# Design review: a minibinder for a Brevundimonas ArsR/SmtB family transcription factor

The target was an ArsR/SmtB family transcription factor from Brevundimonas.

Target sequence: MINRPEVEGVVGVLRGIGSPVRWVILNHLTLGPCVVGALIEATGESQSTVSQHLHLLHQLGLVQCKKRSVWREYSLTPTVARFLRQIQSLAATLTPQE

Starting binder sequence: MALTEEKKEFLREVKRMLDLFPGFFDAGFDVEKIETLEEAIKFLEDVLEQFDLIITRPYIASEETRELARKFAPIVAKRYEELKKEDEQ

Co-folded model of the target and the binder:
């Protein structure tokens, strides 16, 4: 039983990105800021499901949210975007063992 | 400056347009809370900004959604320019 805040923070981030739907959302945001509607169209998921995923990602600090009067914009910081590209690159070089 | 009923009805028409774009606009936004010409102008400006992003950014929306925004954007833009001229007088 590990009770260290820095370990819990790292595990939380890994769990946050470890969902196929959330990964598609995050990867789409590397193209630029967008709204829930864009992510609905990109994932094929319901509005409520996309919103729940975005809420989780926002709580983890993986996405930022900017509220406008009539819409909300989600984005990545350059640091998070770079991190996601590094994970994608790593995965592309790995071969699952059978 | 207070809004005429004609201007309020146009804002309701714009809200009905936005409802055709699921997730692209805040579903909880209440146009009835817009009370002044300045607020109406800002609302239309924000709508046009989002339509522009939908139309011009290939990662934002499907072609179907982009075509719908291309249809509505000129309608909203014409009224926006009319209200801006009125406000500047």
């Amino acid at each position: 039983m590990i009770n260290r805040p820095e370990v819990e923070g790292v595990v939380g981030v890994l769990r946050g990105i470890g969902s196929p739907v959330r990964w598609v959302i995050l990867n789409h945001l590397t193209l630029g800021p967008c709204v829930v509607g864009a992510l609905i169209e990109a994932t094929g998921e319901s509005q409520s499901t996309v919103s729940q995923h975005l809420h989780l990602l926002h709580q983890l600090g993986l996405v930022q949210c900017k509220k406008r009067s009539v819409w909300r914009e989600y984005s990545l910081t350059p640091t998070v975007a770079r991190f996601l590209r590094q994970i994608q690159s790593l995965a592309a070089t790995l071969t699952p063992q059978e | 400056m207070a809004l005429t009923e004609e201007k309020k009805e146009f804002l309701r028409e714009v809200k009905r347009m936005l409802d055709l774009f699921p997730g692209f606009f805040d579903a909880g936004f209440d146009v009835e809370k817009i009370e002044t010409l300045e607020e109406a102008i800002k609302f239309l400006e924000d709508v046009l900004e989002q339509f522009d992003l939908i139309i011009t950014r290939p990662y934002i929306a499907s072609e179907e959604t982009r075509e719908l925004a291309r249809k509505f954007a000129p309608i909203v833009a014409k009224r926006y320019e009319e209200l801006k001229k009125e406000d500047e007088q």

All structures were predicted, and the binding outcomes were computed from their interfaces rather than measured.

## 1. D46W

Binder D46, in helix 2, hydrogen-bonded to target S69. Replacing it with tryptophan caused a large predicted loss of affinity. The mutant could not be placed reliably on the target. Tryptophan probably gave up the hydrogen bond while adding more bulk than the space beside this target loop allowed.

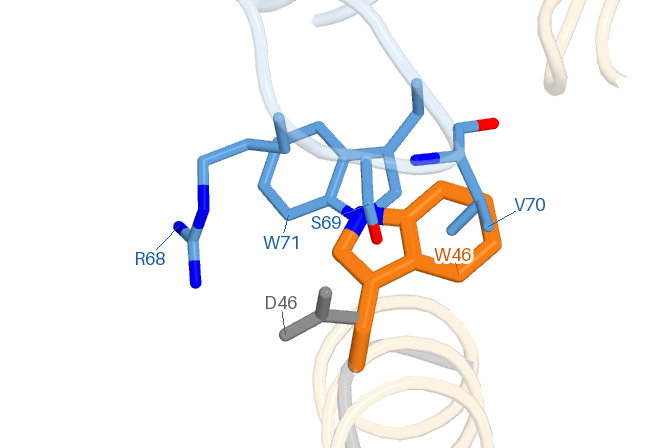
D46W overlaid on the parent pose, with the old side chain in gray, the new one in orange and target R68, S69, V70 and W71 in blue. Dashes in these pictures mark polar contacts in a single prediction; the text counts only contacts that most of the models share.

## 2. Q50E

Binder Q50, also in helix 2, lay against target W71 and was changed to glutamate. Predicted affinity decreased. E50 still touched W71, and the two side chains are similar in shape, so the likely cost was partly burying a negative charge against an aromatic ring.

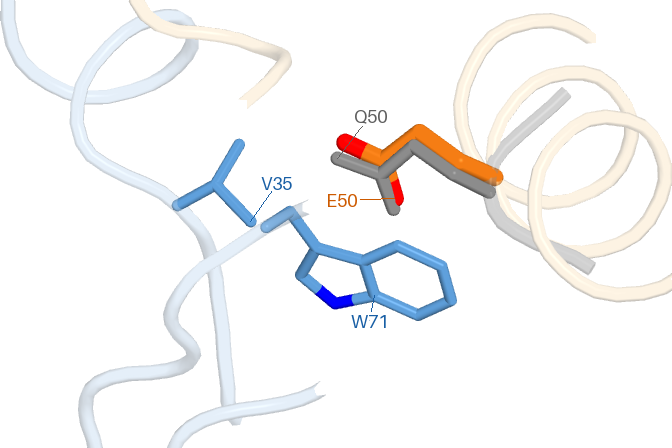
Q50E beside target V35 and W71.

## 3. Y59E

Binder loop residue Y59 rested on target H28, L31 and G32. It hydrogen-bonded to H28 through its backbone and to the target P33 backbone through its side chain. Glutamate here was predicted to be deleterious.

E59 only grazed H28. Binder I60 lost its packing with target C34, as did binder D26 with target V70. New contacts from binder G23 to target V36 and from binder D46 to target S69 did not compensate. A short, charged side chain probably could not cover the surface that the ring had occupied.

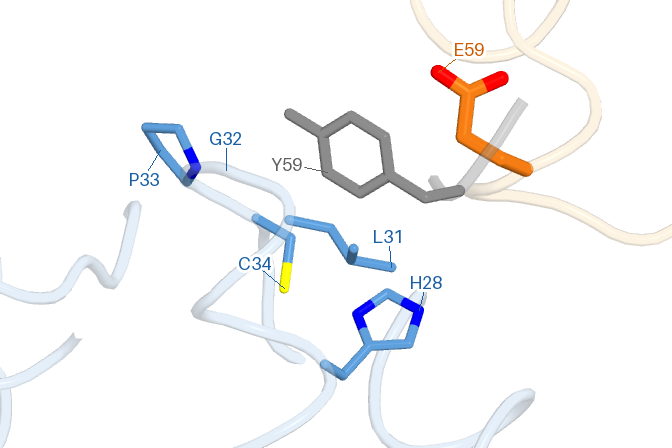
Y59E with target H28, L31, G32, P33 and C34.

## 4. L53T

Binder L53, in helix 2, had no consistent contact with the target. With threonine in its place, predicted binding was reduced. T53 made no stable contact either, but binder Y59 lost its packing with target H28 and G32 and its hydrogen bond to P33. Leucine may have helped position the Y59 loop, a role less suited to the shorter, β-branched threonine.

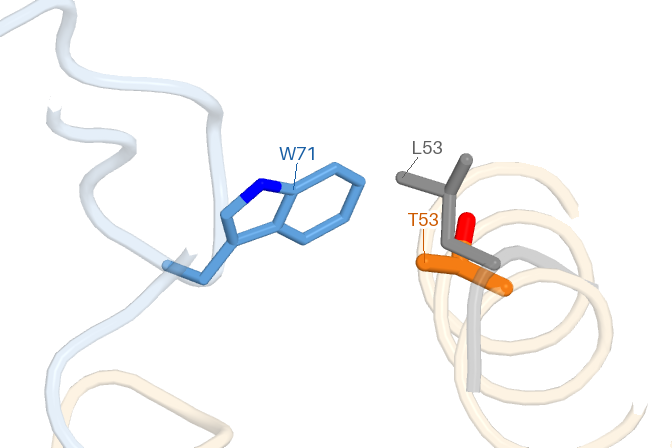
L53T near target W71.

## 5. F24K

Lysine replaced binder F24, a loop residue whose ring covered target V35, G37, A38 and E41. The mutation was expected to reduce affinity sharply, and no dependable bound arrangement emerged. Although lysine could in principle pair with E41, this mostly nonpolar patch appeared to need a broad hydrophobic face.

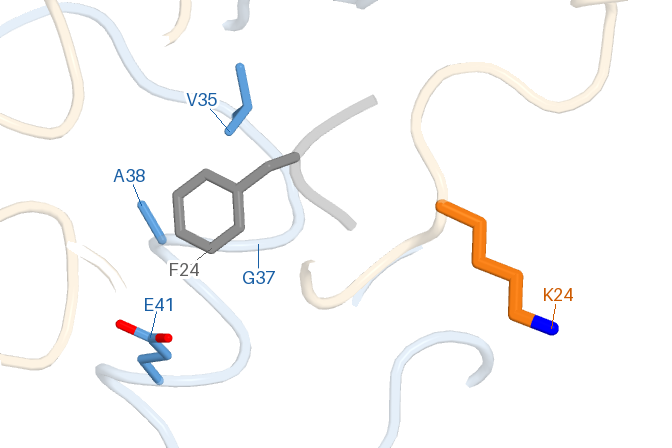
F24K overlaid on the parent pose, with target V35, G37, A38 and E41.

## 6. Y59W

Binder Y59, which contacted target H28, L31, G32 and P33, was changed to tryptophan. The exchange was predicted to be neutral and was not carried forward. W59 kept the hydrogen bonds to H28 and P33 and lay against L31 and G32, although packing with H28 was lost. Taken with Y59E, this suggested that the site suited a large aromatic side chain able to donate a hydrogen bond.

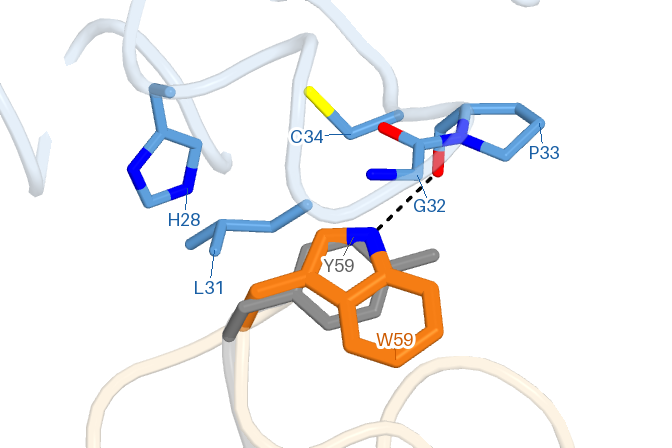
Y59W with target H28, L31, G32, P33 and C34.

## 7. F29M

Binder loop residue F29, which touched target V70, became methionine. Predicted binding was essentially unchanged, and the parent sequence kept F29. M29 preserved the V70 contact, so a flexible nonpolar chain apparently served as well as a ring. Elsewhere, binder D46 gained packing with V70, and binder Y59 traded packing against target H28 for C34.

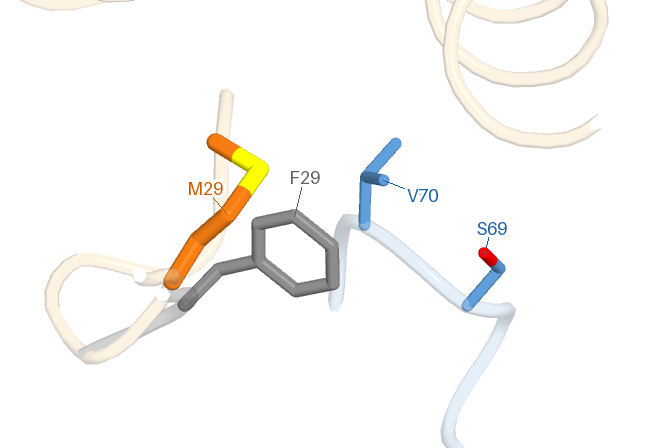
F29M beside target S69 and V70.

## 8. A61S

Binder A61, in a loop, made only glancing contact with target E41. Serine brought neither a clear predicted gain nor a loss and was not retained. S61 remained at the margin of E41, suggesting that its hydroxyl added little. Nearby, binder I60 shifted from target C34 to A38, and binder Y59 lost its packing with target H28.

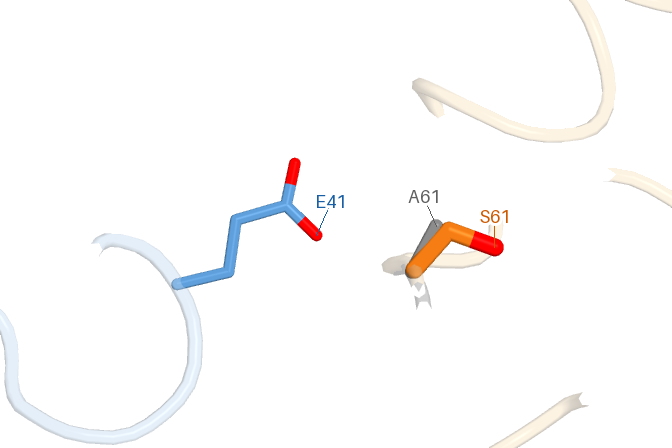
A61S near target E41.

## 9. G23F

Binder loop residue G23 formed a backbone-to-backbone hydrogen bond with target G37. On mutation to phenylalanine, predicted affinity decreased greatly. The modelled complex was too uncertain to assign new contacts. Glycine probably allowed the two backbones to approach closely at the start of the target helix, where a bulky ring would interfere.

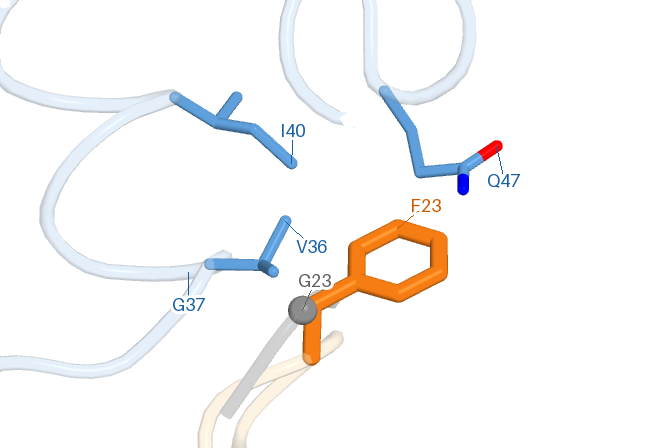
G23F with target V36, G37, I40 and Q47.

## 10. F43Q

Binder F43, in helix 2, leaned on target V70 and was replaced by glutamine. The result was a large predicted gain, and this mutant became the parent sequence.

Q43 still touched V70, and the contact changes appeared in a binder loop. Binder D26 gave up its packing with V70 but formed backbone-mediated hydrogen bonds with target R72, while binder A27 gained a backbone-to-backbone hydrogen bond with V70. Exchanging a rigid ring for a flexible polar side chain may have let this loop settle more closely against the target.

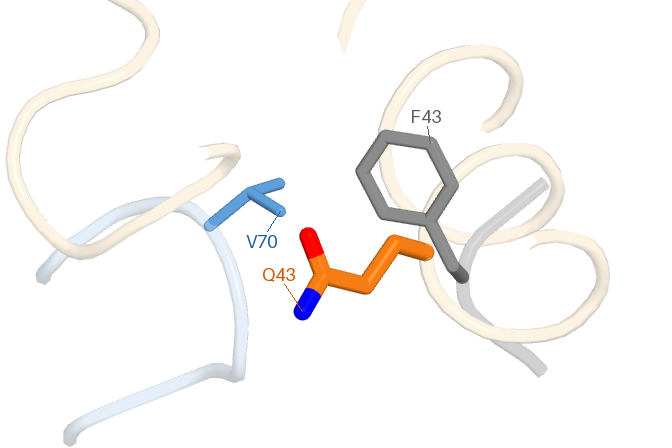
F43Q beside target V70.

## 11. P22Y

In the new parent sequence, binder loop residue P22 lightly brushed target G37, I40 and Q47. Tyrosine at this position was predicted to be strongly deleterious. Y22 made fuller contact with I40 and Q47, but binder A27 lost its packing with target R72. Proline may have held the loop in a shape that mattered more than the added contact surface.

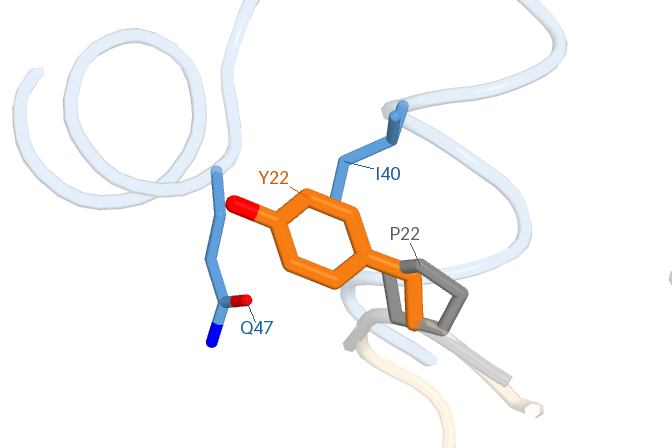
P22Y with target I40 and Q47.

## 12. F24R

Binder F24, still seated on target V35, G37, A38 and E41, was changed to arginine. Predicted binding was greatly reduced, and the mutant had no well-defined position on the target. As with lysine, any attraction to E41 apparently could not make up for removing the hydrophobic ring.

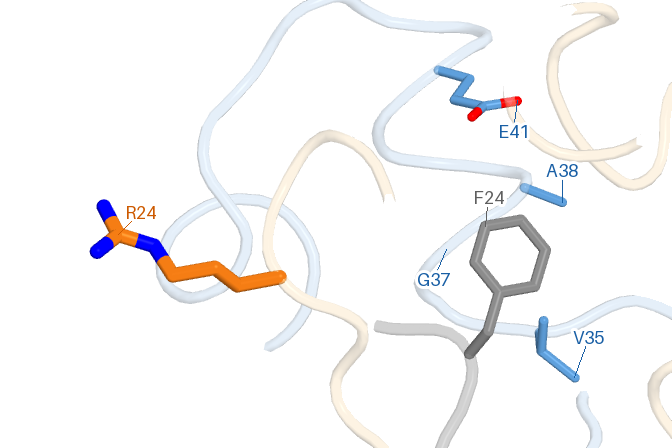
F24R overlaid on the parent pose, with target V35, G37, A38 and E41.

## 13. F24K

Lysine again replaced binder F24 over target V35, G37, A38 and E41, this time in the parent sequence carrying Q43. The predicted loss was again large, with no reliable complex to inspect. The hydrogen bonds gained with F43Q seemed not to have relieved the dependence on this ring.

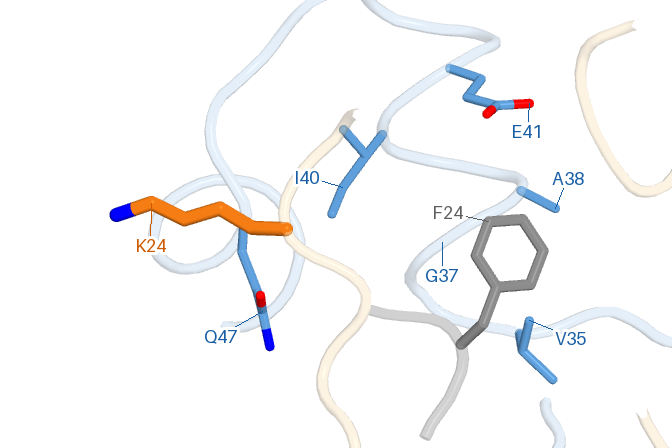
F24K overlaid on the parent pose, with target V35, G37, A38, I40, E41 and Q47.

## 14. D46K

This mutation reversed the charge of binder D46, the hydrogen-bond partner of target S69. Predicted affinity decreased steeply. K46 lay against target S69 and V70 without forming the hydrogen bond, and its positive charge may have been unfavorable near target R68. The lysine and tryptophan mutants together suggested a preference for a short, acidic hydrogen-bond acceptor.

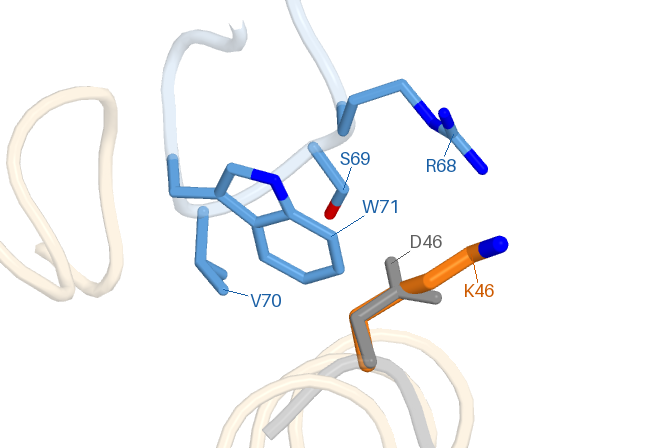
D46K with target R68, S69, V70 and W71.

## 15. A27F

Binder loop residue A27 nestled against target V70, W71 and R72 and shared a backbone hydrogen bond with V70. Phenylalanine was expected to reduce affinity severely. No trustworthy binding mode was obtained for the mutant. A space that fitted a methyl group probably could not take a phenyl ring without forcing the backbones apart.

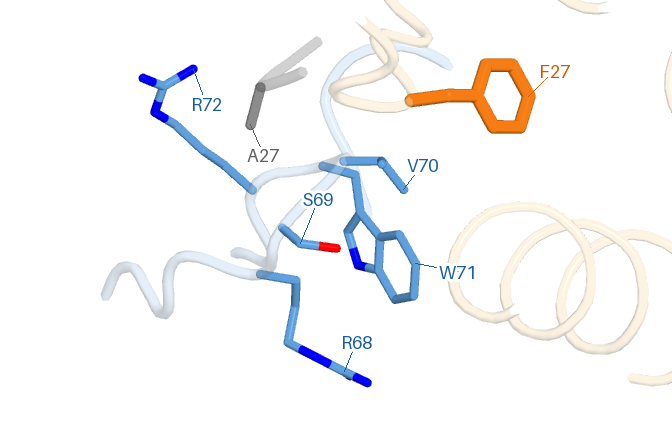
A27F overlaid on the parent pose, with target R68, S69, V70, W71 and R72.

## 16. Q50M

Methionine replaced binder Q50, which rested against target W71 from helix 2. Predicted binding was improved, and the mutant, now carrying F43Q and Q50M, became the parent sequence.

M50 kept the W71 contact and also reached target V35. Elsewhere, binder D26 gained a salt bridge with target R72, and binder D46 gained packing and a salt bridge with target R68. A flexible nonpolar side chain probably matched V35 and W71 better than an amide did, consistent with the predicted loss for charged glutamate.

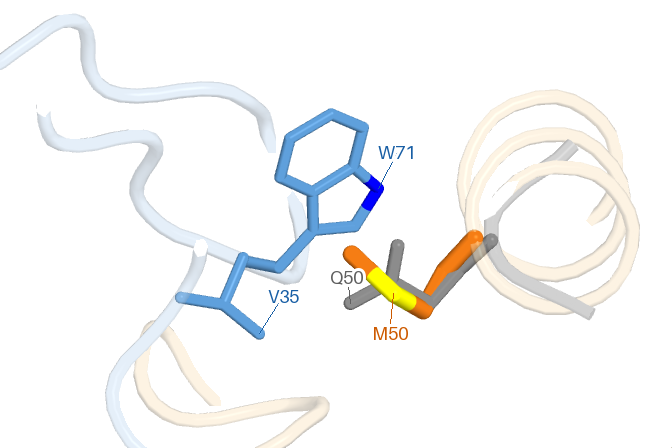
Q50M beside target V35 and W71.

## 17. Q43R

Binder Q43, in contact with target V70, was changed to arginine. The mutation was predicted to be neutral, so the parent sequence kept Q43. R43 maintained the V70 contact. Both residues can pack through their methylene groups, which may explain why the added charge made little difference.

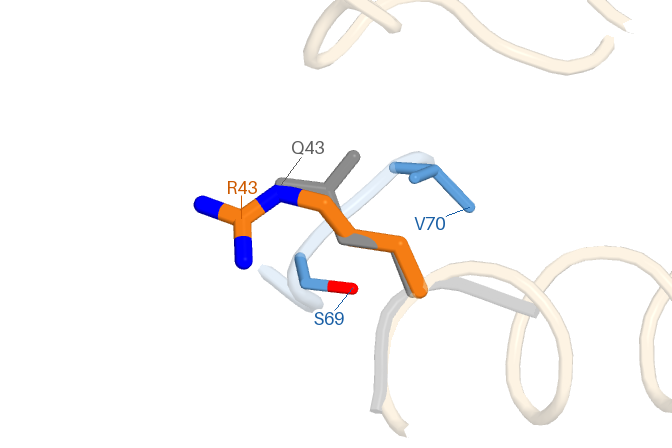
Q43R with target S69 and V70.

## Final design and what the target favored

The best design carried F43Q and Q50M. Its predicted binding was greatly improved over the starting design, and its interface was modelled with confidence.

Final binder sequence: MALTEEKKEFLREVKRMLDLFPGFFDAGFDVEKIETLEEAIKQLEDVLEMFDLIITRPYIASEETRELARKFAPIVAKRYEELKKEDEQ

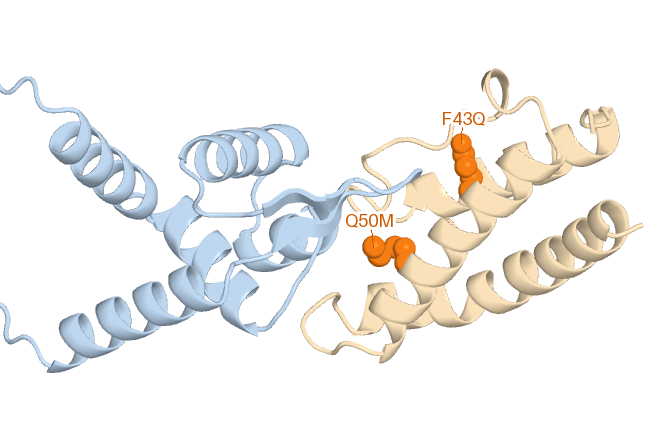
The final complex, with the target in pale blue, the binder in pale orange and the side chains changed by F43Q and Q50M as orange spheres.

At the target helix containing G37, the predictions favored a closely fitted binder loop, with P22 probably setting its shape, G23 bonding through its backbone and the hydrophobic F24 ring covering target V35, G37, A38 and E41. Further along, acidic D26 and small A27 on the binder bonded to the backbone of target V70, and D26 paired with target R72.

Around the target loop from R68 to W71, the predictions favored a mix of acidic and nonpolar residues on binder helix 2. Binder D46 engaged target R68 and S69, and nonpolar binder M50 spanned target V35 and W71. Binder position 43 did best with a flexible polar residue, either glutamine or arginine, while position 29 accepted phenylalanine or methionine against target V70.

The target patch formed by H28 and L31 to C34 suited tyrosine or tryptophan at binder position 59, apparently supported by binder L53, which also touched target W71 in the final model. Binder E49 paired with target R68, binder I60 touched target C34, and binder S62 and T65 hydrogen-bonded to target E41, but these positions were never varied.

The predictions disfavored bulky aromatics at binder positions 22, 23, 27 and 46, positive charge at 24 and 46, negative charge at 50 and 59, and threonine at 53. The predicted gains came from helix 2 mutations that kept their existing packing and were accompanied by new polar contacts elsewhere in the interface.